Designing a minibinder against a bacterial peroxiredoxin

The target is a bacterial thioredoxin-dependent peroxiredoxin.

Target sequence: MKKLPNFTLSLIDGSVLKSSAITSKTILFFYPKAMTPGCTVEVNEFQSNLNKFQKLAFTIIGCSKDPIENNIKFAEKYKLKYSLASDLTDVCEKLGIWIEKSMYGKKYFGIDRSTFMIDSKGKLFKQWNKVKVKDHVKEVLEIAKNCP

Starting binder sequence: MSEKLREILKKMDPEQRKFFYDVMQEYPDYNLKQIIAVILDKIAEYFENFPDDEKADEREKLQKELVKLYYQ

Co-folded model of the target and the binder:
Amino acid sequence: MKKLPNFTLSLIDGSVLKSSAITSKTILFFYPKAMTPGCTVEVNEFQSNLNKFQKLAFTIIGCSKDPIENNIKFAEKYKLKYSLASDLTDVCEKLGIWIEKSMYGKKYFGIDRSTFMIDSKGKLFKQWNKVKVKDHVKEVLEIAKNCP
Amino acid sequence: MSEKLREILKKMDPEQRKFFYDVMQEYPDYNLKQIIAVILDKIAEYFENFPDDEKADEREKLQKELVKLYYQ
């Protein structure tokens, strides 16, 4: 299992998450933009399965590069009972999920929809990249049963 | 739903139509509502990066039609 790079995320409750301080099983998923339909389906699918993840001793954190206030509004609107975070620095870059995208012949950078499953020792157990939201949370939950 | 999709596709410029079909090919097991969600996520991300797009009026009109179809 792979060691996470050192990073710090800003949580919507005003606290920080340091990767070096993760000591419990954690699902850290990344979505491109708060309040968009696909990202809304994703956060709600994690919410619908939150109790199952908690029974497996998992904490869930969703993350984007949206400002903190936008992620606060996102969590409030959908009544999420798990935390959101904002990458206000270079966490996505360090994780290799800040990728070049193209639309209408123009190029820009954005978040590769990704999920990181972190074990009880703070090590990366499994990573999903280029996530398609349909059935993703069910797959993550199934793999979570095997995470030490 | 199929008829409404055809009407929307007729209003798209060639780049928008190609993009829509490319997403459909990438997500072959998604229904129309799920495809529209993917498209709307990508459009929102695009406009965040290019708020002064030269075809903004035309593309914003398409976005609004897709939002209406998604929330029907």
């Amino acid at each position: 299992m792979k060691k996470l790079p050192n990073f710090t995320l800003s949580l919507i409750d005003g606290s920080v998450l340091k990767s070096s301080a993760i000591t419990s099983k954690t699902i850290l998923f990344f979505y491109p933009k708060a309040m968009t339909p696909g990202c809304t389906v994703e956060v709600n699918e994690f919410q619908s399965n939150l109790n199952k993840f908690q029974k497996l001793a998992f904490t869930i954190i969703g993350c984007s590069k949206d400002p903190i206030e936008n992620n606060i509004k996102f969590a409030e609107k959908y009544k999420l009972k798990y935390s959101l975070a904002s990458d206000l620095t270079d966490v996505c870059e360090k994780l290799g999920i800040w990728i070049e995208k193209s639309m209408y012949g123009k190029k820009y950078f954005g978040i590769d929809r990704s999920t990181f499953m972190i074990d009880s020792k703070g090590k990366l157990f499994k990573q999903w990249n280029k996530v398609k939201v349909k059935d993703h949370v069910k797959e993550v939950l199934e793999i979570a049963k095997n995470c030490p | 739903m199929s008829e409404k999709l055809r009407e929307i596709l007729k209003k798209m410029d060639p780049e928008q139509r190609k993009f829509f079909y490319d997403v459909m090919q990438e997500y072959p097991d998604y229904n129309l509502k799920q495809i529209i969600a993917v498209i709307l996520d990508k459009i929102a991300e695009y406009f965040e990066n290019f708020p002064d797009d030269e075809k903004a009026d035309e593309r914003e009109k398409l976005q609004k039609e897709l939002v209406k179809l998604y929330y029907q």

All structures and binding effects described here are computed rather than measured, and they may be mistaken.

1. The first step is Tyr46Phe, in helix 3 of the binder, where the tyrosine lies against target Met103, Tyr104 and Lys106. Relative to the starting design, the change makes the predicted interaction stronger. Phenylalanine keeps all three partners. Nearby, binder Lys42 now touches target Met103, and binder Glu45 trades its packing against target Lys101 for Pro32. The ring appears to be what this patch needs, and removing the hydroxyl may lower the cost of shielding it from water. The Phe46 design becomes the running best.

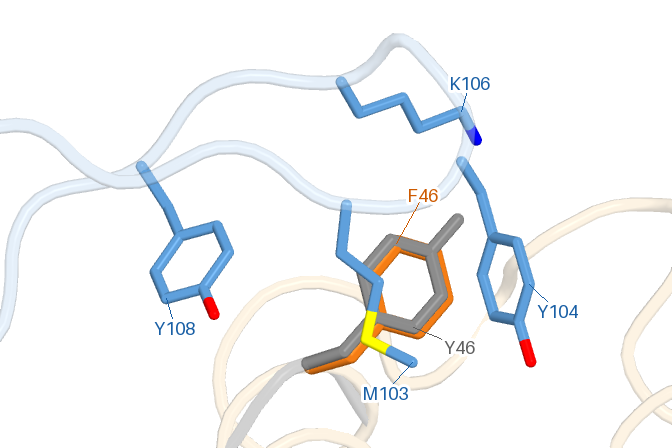
Tyr46Phe beside target Met103, Tyr104, Lys106 and Tyr108, with the old side chain in gray, the new one in orange and target residues in blue. The close-ups each come from a single predicted structure, whose polar contacts are dashed; only those that persist from model to model count as bonds in the text.

2. Asn49Ala shortens a helix 3 residue that rests against target Tyr108. In predicted binding, the variant is essentially unchanged. Alanine still reaches the tyrosine, which suggests that the contact depends on atoms near the backbone and owes little to the amide. The running best keeps Asn49.

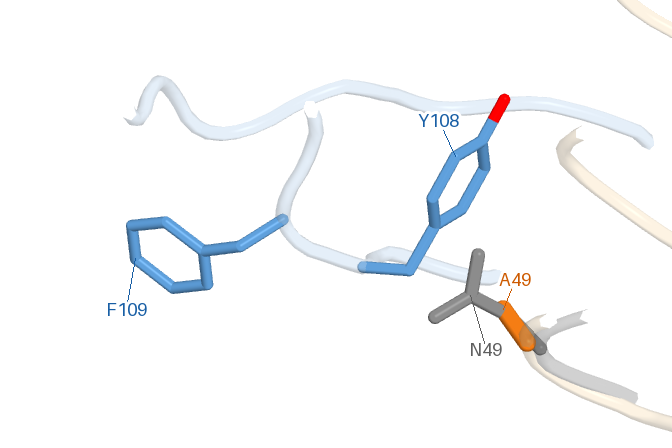
Asn49Ala with target Tyr108 and Phe109.

3. Ala44Asp and Asn49Gln are made together in helix 3, where the alanine touches target Lys33 and the asparagine touches target Tyr108. Their computed effect is to weaken binding. Asp44 retains its partner, forms a salt bridge with it and also meets target Thr36, while Gln49 stays against the tyrosine. The contacts alone do not explain the loss. Stripping water from the new carboxylate may cost more than the salt bridge repays, but the longer glutamine could also be responsible. Neither change is kept.

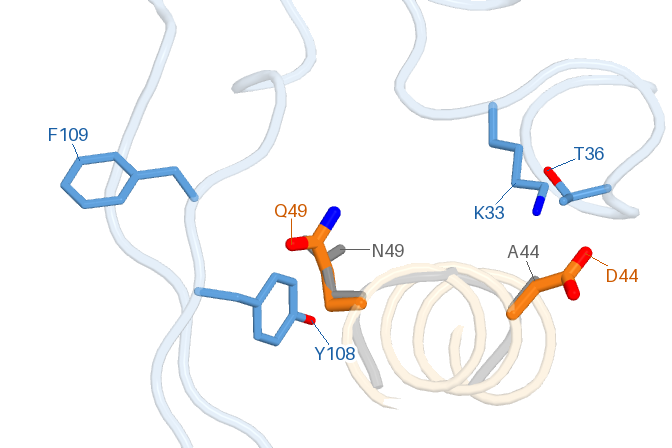
Ala44Asp and Asn49Gln with target Lys33, Thr36, Tyr108 and Phe109.

4. This step combines Asp41Trp in helix 3 with Tyr71Phe in helix 4. Binder Asp41 nestles against target Thr36 and Gly38, hydrogen bonds to that threonine and to the backbone of target Gly38 and Cys39, and forms a salt bridge with target Arg113. Binder Tyr71 only grazes target Pro37. According to the model, the pair severely impairs recognition of the target. Trp41 lies against target Pro32 and Thr36 but makes none of the polar bonds, and Phe71 has no stable contact. Neighboring contacts also shift, with binder Lys42 leaving target Met103 and binder Ala44 leaving target Lys33. The likelier cause is the loss of Asp41, since a bulky indole cannot replace a small carboxylate that accepts several hydrogen bonds, although the changes are not tested separately. Both are discarded.

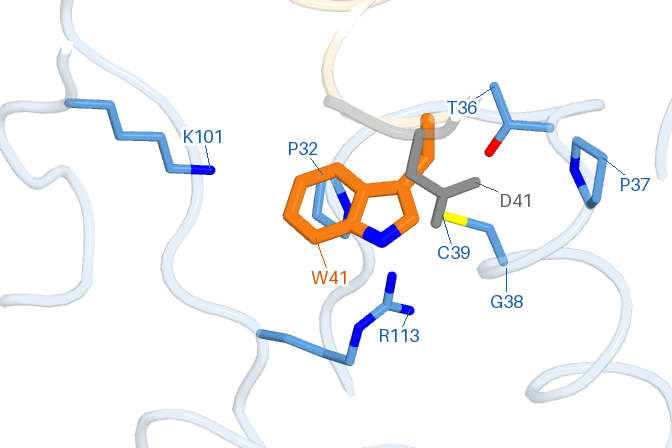
Asp41Trp among target Pro32, Thr36, Pro37, Gly38, Cys39 and Arg113.

5. Gln16Leu alters a helix 2 residue touching target Tyr104, and Tyr27Phe alters a loop residue touching target Lys132. Relative to the running best, they make the modelled interaction weaker. Both new side chains keep their partners, and binder Glu48 and Phe50 gain packing against target Lys33 and Lys107, respectively, so the contacts offer no clear explanation. Each change removes a polar group, which may be unfavorable at a partly exposed position. Neither is carried forward.

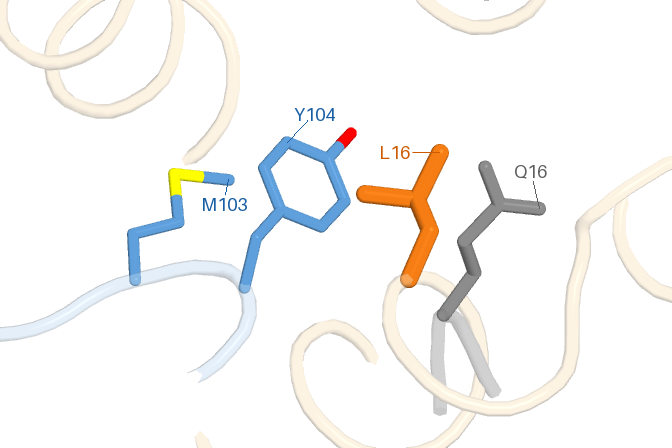
Gln16Leu with target Met103 and Tyr104.

6. Glu48Asp is paired with Asn49Ala in helix 3. The glutamate forms a salt bridge with target Lys33 but sits near the like charge of target Asp66, and the asparagine touches target Tyr108. The variant's expected binding is about the same. Asp48 keeps the bridge, settles against the lysine and avoids the nearby negative charge. Ala49 keeps its tyrosine contact, and binder Glu54 gains a salt bridge to target Lys106. These apparent gains bring no clear benefit, and the running best stands.

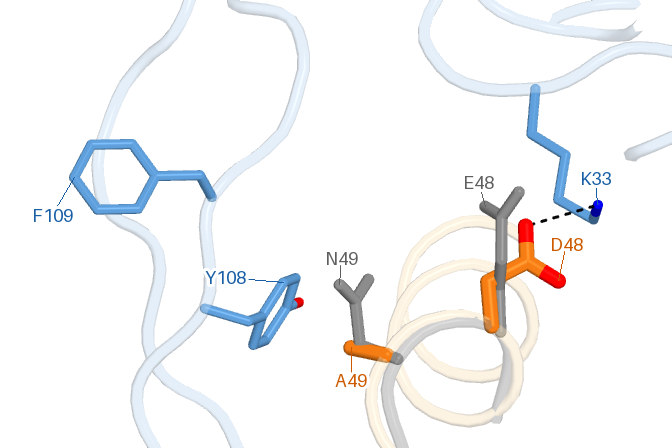
Glu48Asp and Asn49Ala with target Lys33, Tyr108 and Phe109.

7. Phe19Leu in helix 2 and Lys42Asp in helix 3 replace two residues that both contact target Met103. Their predicted effect is to strengthen binding. Both still touch the methionine, and Leu19 also reaches target Tyr104. Binder Glu45 regains its packing against target Lys101, and binder Glu54 forms a salt bridge with target Lys106. Leucine may fit this patch better than a flat ring, and exchanging a positive charge for a negative one may suit a target strand rich in lysines, though Asp42 makes no salt bridge itself. Neither change can be credited alone, and both enter the running best alongside Phe46.

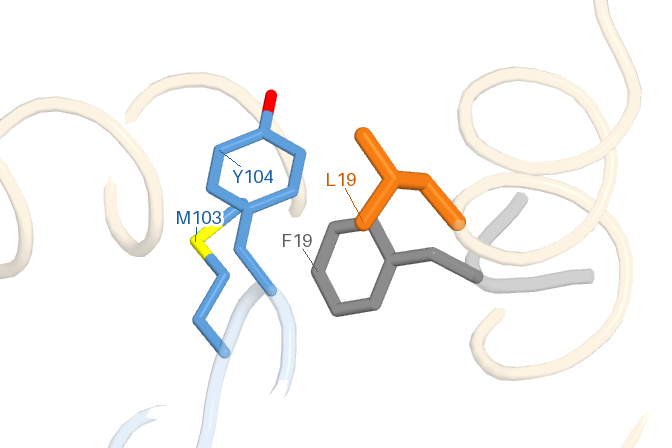
Phe19Leu with target Met103 and Tyr104.

8. Glu48Asp, at the salt bridge to target Lys33, now accompanies Val67Leu, at a helix 4 position with no lasting target contact. In the model, the pair probably leaves recognition intact. Asp48 again lies against the lysine and pairs with its charge, while Leu67 stays out of the interface. Both conservative changes seem tolerated, but neither is adopted.

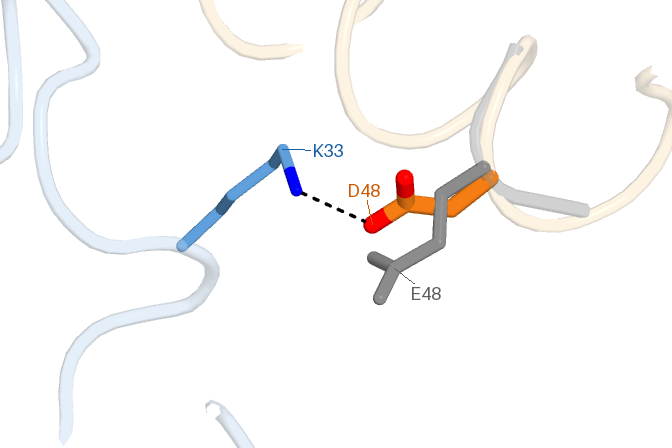
Glu48Asp with target Lys33.

9. Arg59Lys and Gln63His both fall in helix 4. The arginine leans on target Tyr104, close to the positive charge of target Lys106, whereas the glutamine has no stable target partner. Relative to the running best, the changes make the predicted interaction weaker. Lys59 keeps the tyrosine contact without the close approach of like charges, and His63 gains no partner. Binder Gln34 and Glu45 even add contacts with target Lys134 and Tyr108, respectively. Nothing here accounts for the decline, and the pair is set aside.

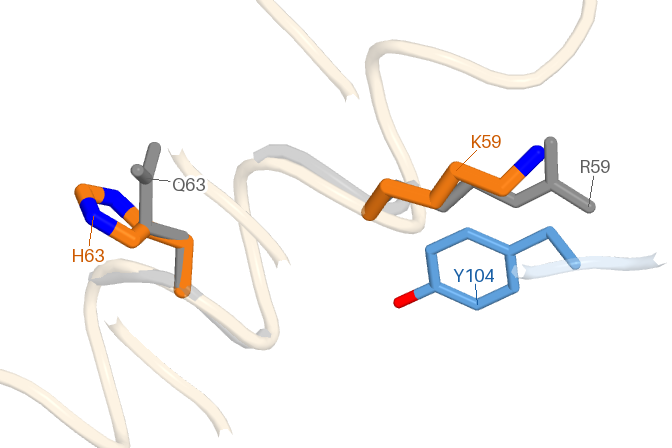
Arg59Lys and Gln63His with target Tyr104.

10. Gln63His is next combined with Asn31Thr, in the loop before helix 3. Neither original residue consistently touches the target. In computed binding, the variant is impaired. The new residues make no stable target contact either, but binder Leu19 loses touch with target Tyr104. Since His63 is common to this step and the previous one, it may be acting indirectly, perhaps through the packing of the binder's helices. Both changes are dropped.

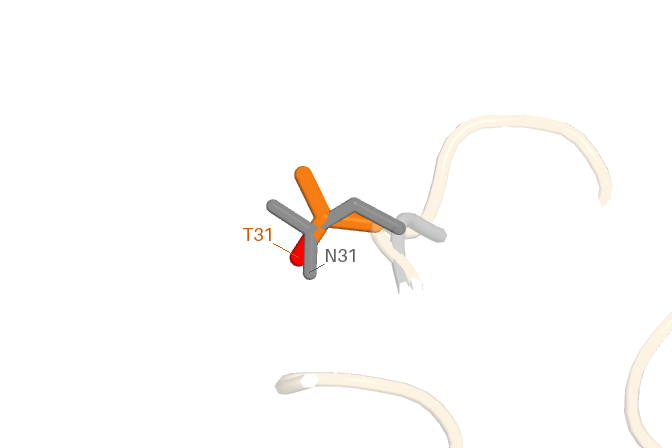
Asn31Thr, with no target residue near enough to be drawn.

11. Asn49Tyr puts an aromatic ring on helix 3 where the asparagine meets target Tyr108. Its modelled effect is to weaken binding. Tyr49 keeps that contact and adds a hydrogen bond to the backbone of target Phe109, while binder Glu45 shifts from target Pro32 to Tyr108. The ring may disturb its neighbors enough to outweigh the new bond. A size limit would fit both the tolerance of alanine and the decline of the glutamine-containing variant in step 3. Asn49 stays.

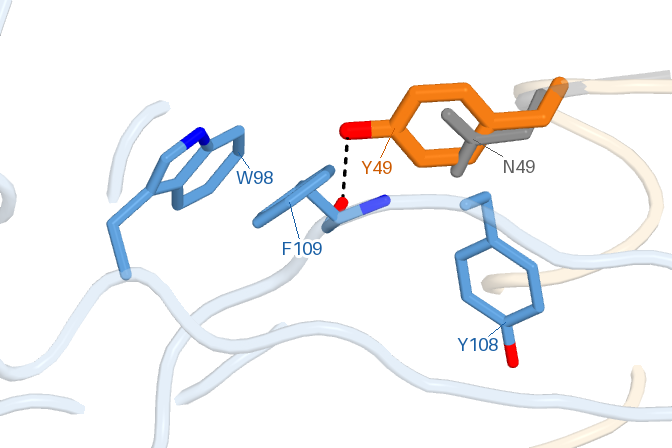
Asn49Tyr with target Trp98, Tyr108 and Phe109.

12. Glu48Asp and Arg59Lys shorten the binder residues that meet target Lys33 and Tyr104, respectively, while preserving their charges. By the model's estimate, recognition is probably unaffected. Asp48 holds the salt bridge, Lys59 holds the tyrosine contact, and neither remains close to a like charge on the target. Those repulsions may therefore be minor, or their relief may be offset elsewhere. The running best is retained.

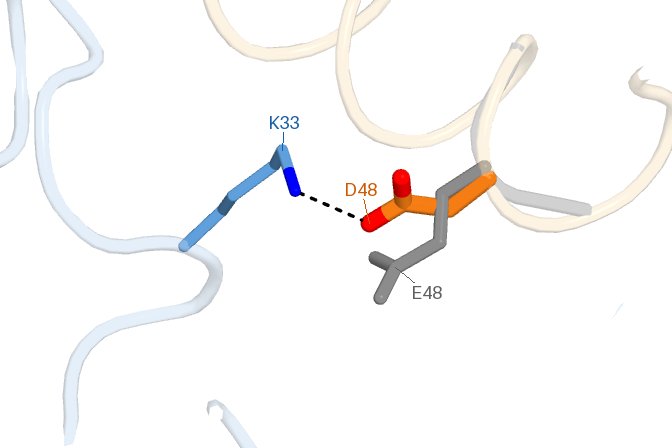
Glu48Asp beside target Lys33.

13. Arg59Lys is made alone, at the helix 4 position touching target Tyr104 near Lys106. Relative to the running best, it makes the predicted interaction neither stronger nor weaker, and it is not kept. Lysine still lies against the tyrosine, presumably because either long side chain can cover the ring. This result points further to Gln63His as the liability in step 9, although that change is never made alone.

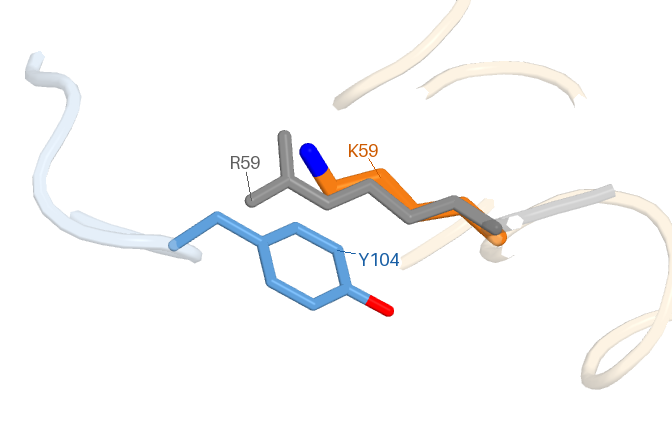
Arg59Lys with target Tyr104.

14. Gln16Glu in helix 2 is combined with Glu48Asp. In the running best, binder Gln16 no longer holds a stable target contact, while Glu48 still pairs with target Lys33. The variant's expected binding is essentially unchanged. Glu16 finds no partner, and Asp48 keeps the salt bridge as before. Extra negative charge apparently offers little at position 16, and neither change is taken up.

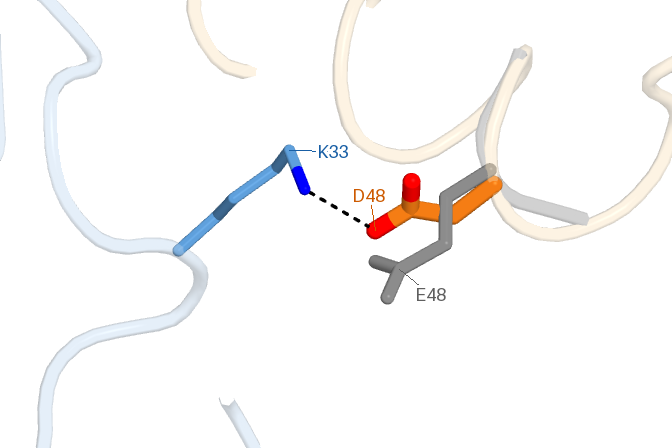
Glu48Asp next to target Lys33.

15. Asp41Thr and Asp42Phe replace adjacent acids in helix 3. The first bonds to target Thr36, Gly38, Cys39 and Arg113, and the second touches target Met103. The computed effect is to weaken binding. Thr41 preserves hydrogen bonds to target Thr36 and the Gly38 backbone, but loses the Cys39 bond and the Arg113 salt bridge. Phe42 still meets the methionine. A new salt bridge from binder Glu26 to target Lys132 and a backbone hydrogen bond from binder Ala37 to target Gly38 do not compensate. Together with step 4, this suggests that position 41 needs its carboxylate, though the change at 42 may contribute. Both aspartates remain.

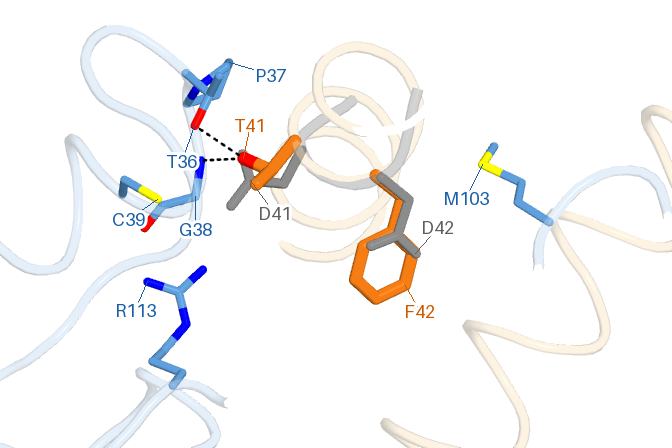
Asp41Thr and Asp42Phe with target Thr36, Pro37, Gly38, Cys39, Met103 and Arg113.

16. Glu48Asp is made by itself, shortening the helix 3 acid that pairs with target Lys33 near target Asp66. According to the model, it probably leaves recognition as it is. The aspartate keeps the salt bridge and rests against the lysine, so either acid appears to serve. The change is not adopted.

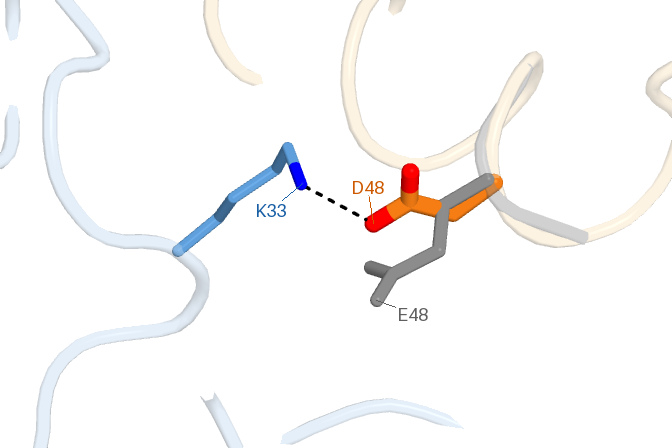
The Glu48Asp change and target Lys33.

The best design overall is the one reached in step 7. It carries Phe19Leu, Lys42Asp and Tyr46Phe, is predicted to bind better than the starting design, and has a confidently modelled interface.

Final binder sequence: MSEKLREILKKMDPEQRKLFYDVMQEYPDYNLKQIIAVILDDIAEFFENFPDDEKADEREKLQKELVKLYYQ

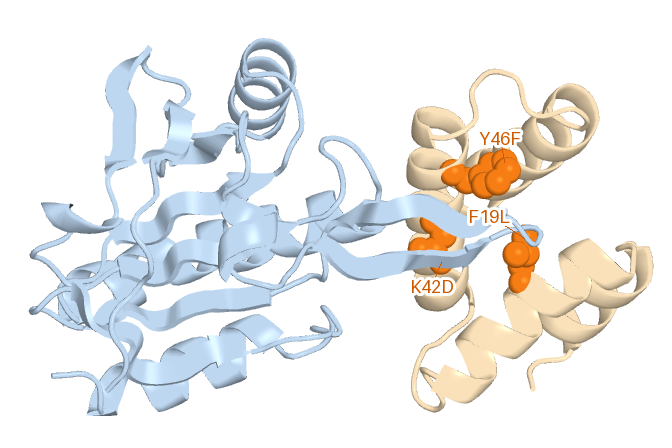
The whole final complex, with the target in pale blue, the binder in pale orange and the side chains changed by Phe19Leu, Lys42Asp and Tyr46Phe as orange spheres.

Against this target, the predictions favor a polar anchor combined with a nonpolar patch. The anchor is an aspartate at binder position 41, engaging target Thr36, Arg113 and the backbone of Gly38 and Cys39. The patch covers target Met103 and Tyr104, with phenylalanine preferred to tyrosine at binder position 46, Ile43 alongside, and Leu19 favored together with Asp42.

Around this core, the favored design meets target lysines with acids: binder Asp29 pairs with Lys134, Glu45 with Lys101, either acid at 48 with Lys33, and Asp53 and Glu54 with Lys106. Binder position 49 accepts asparagine or alanine, and position 59 accepts arginine or lysine. The predictions disfavor tyrosine at 49 and, on the evidence of paired changes, replacement of Asp41, histidine at 63, Asp44 with Gln49, and Leu16 with Phe27. An added hydrogen bond or salt bridge is not enough by itself to improve predicted binding.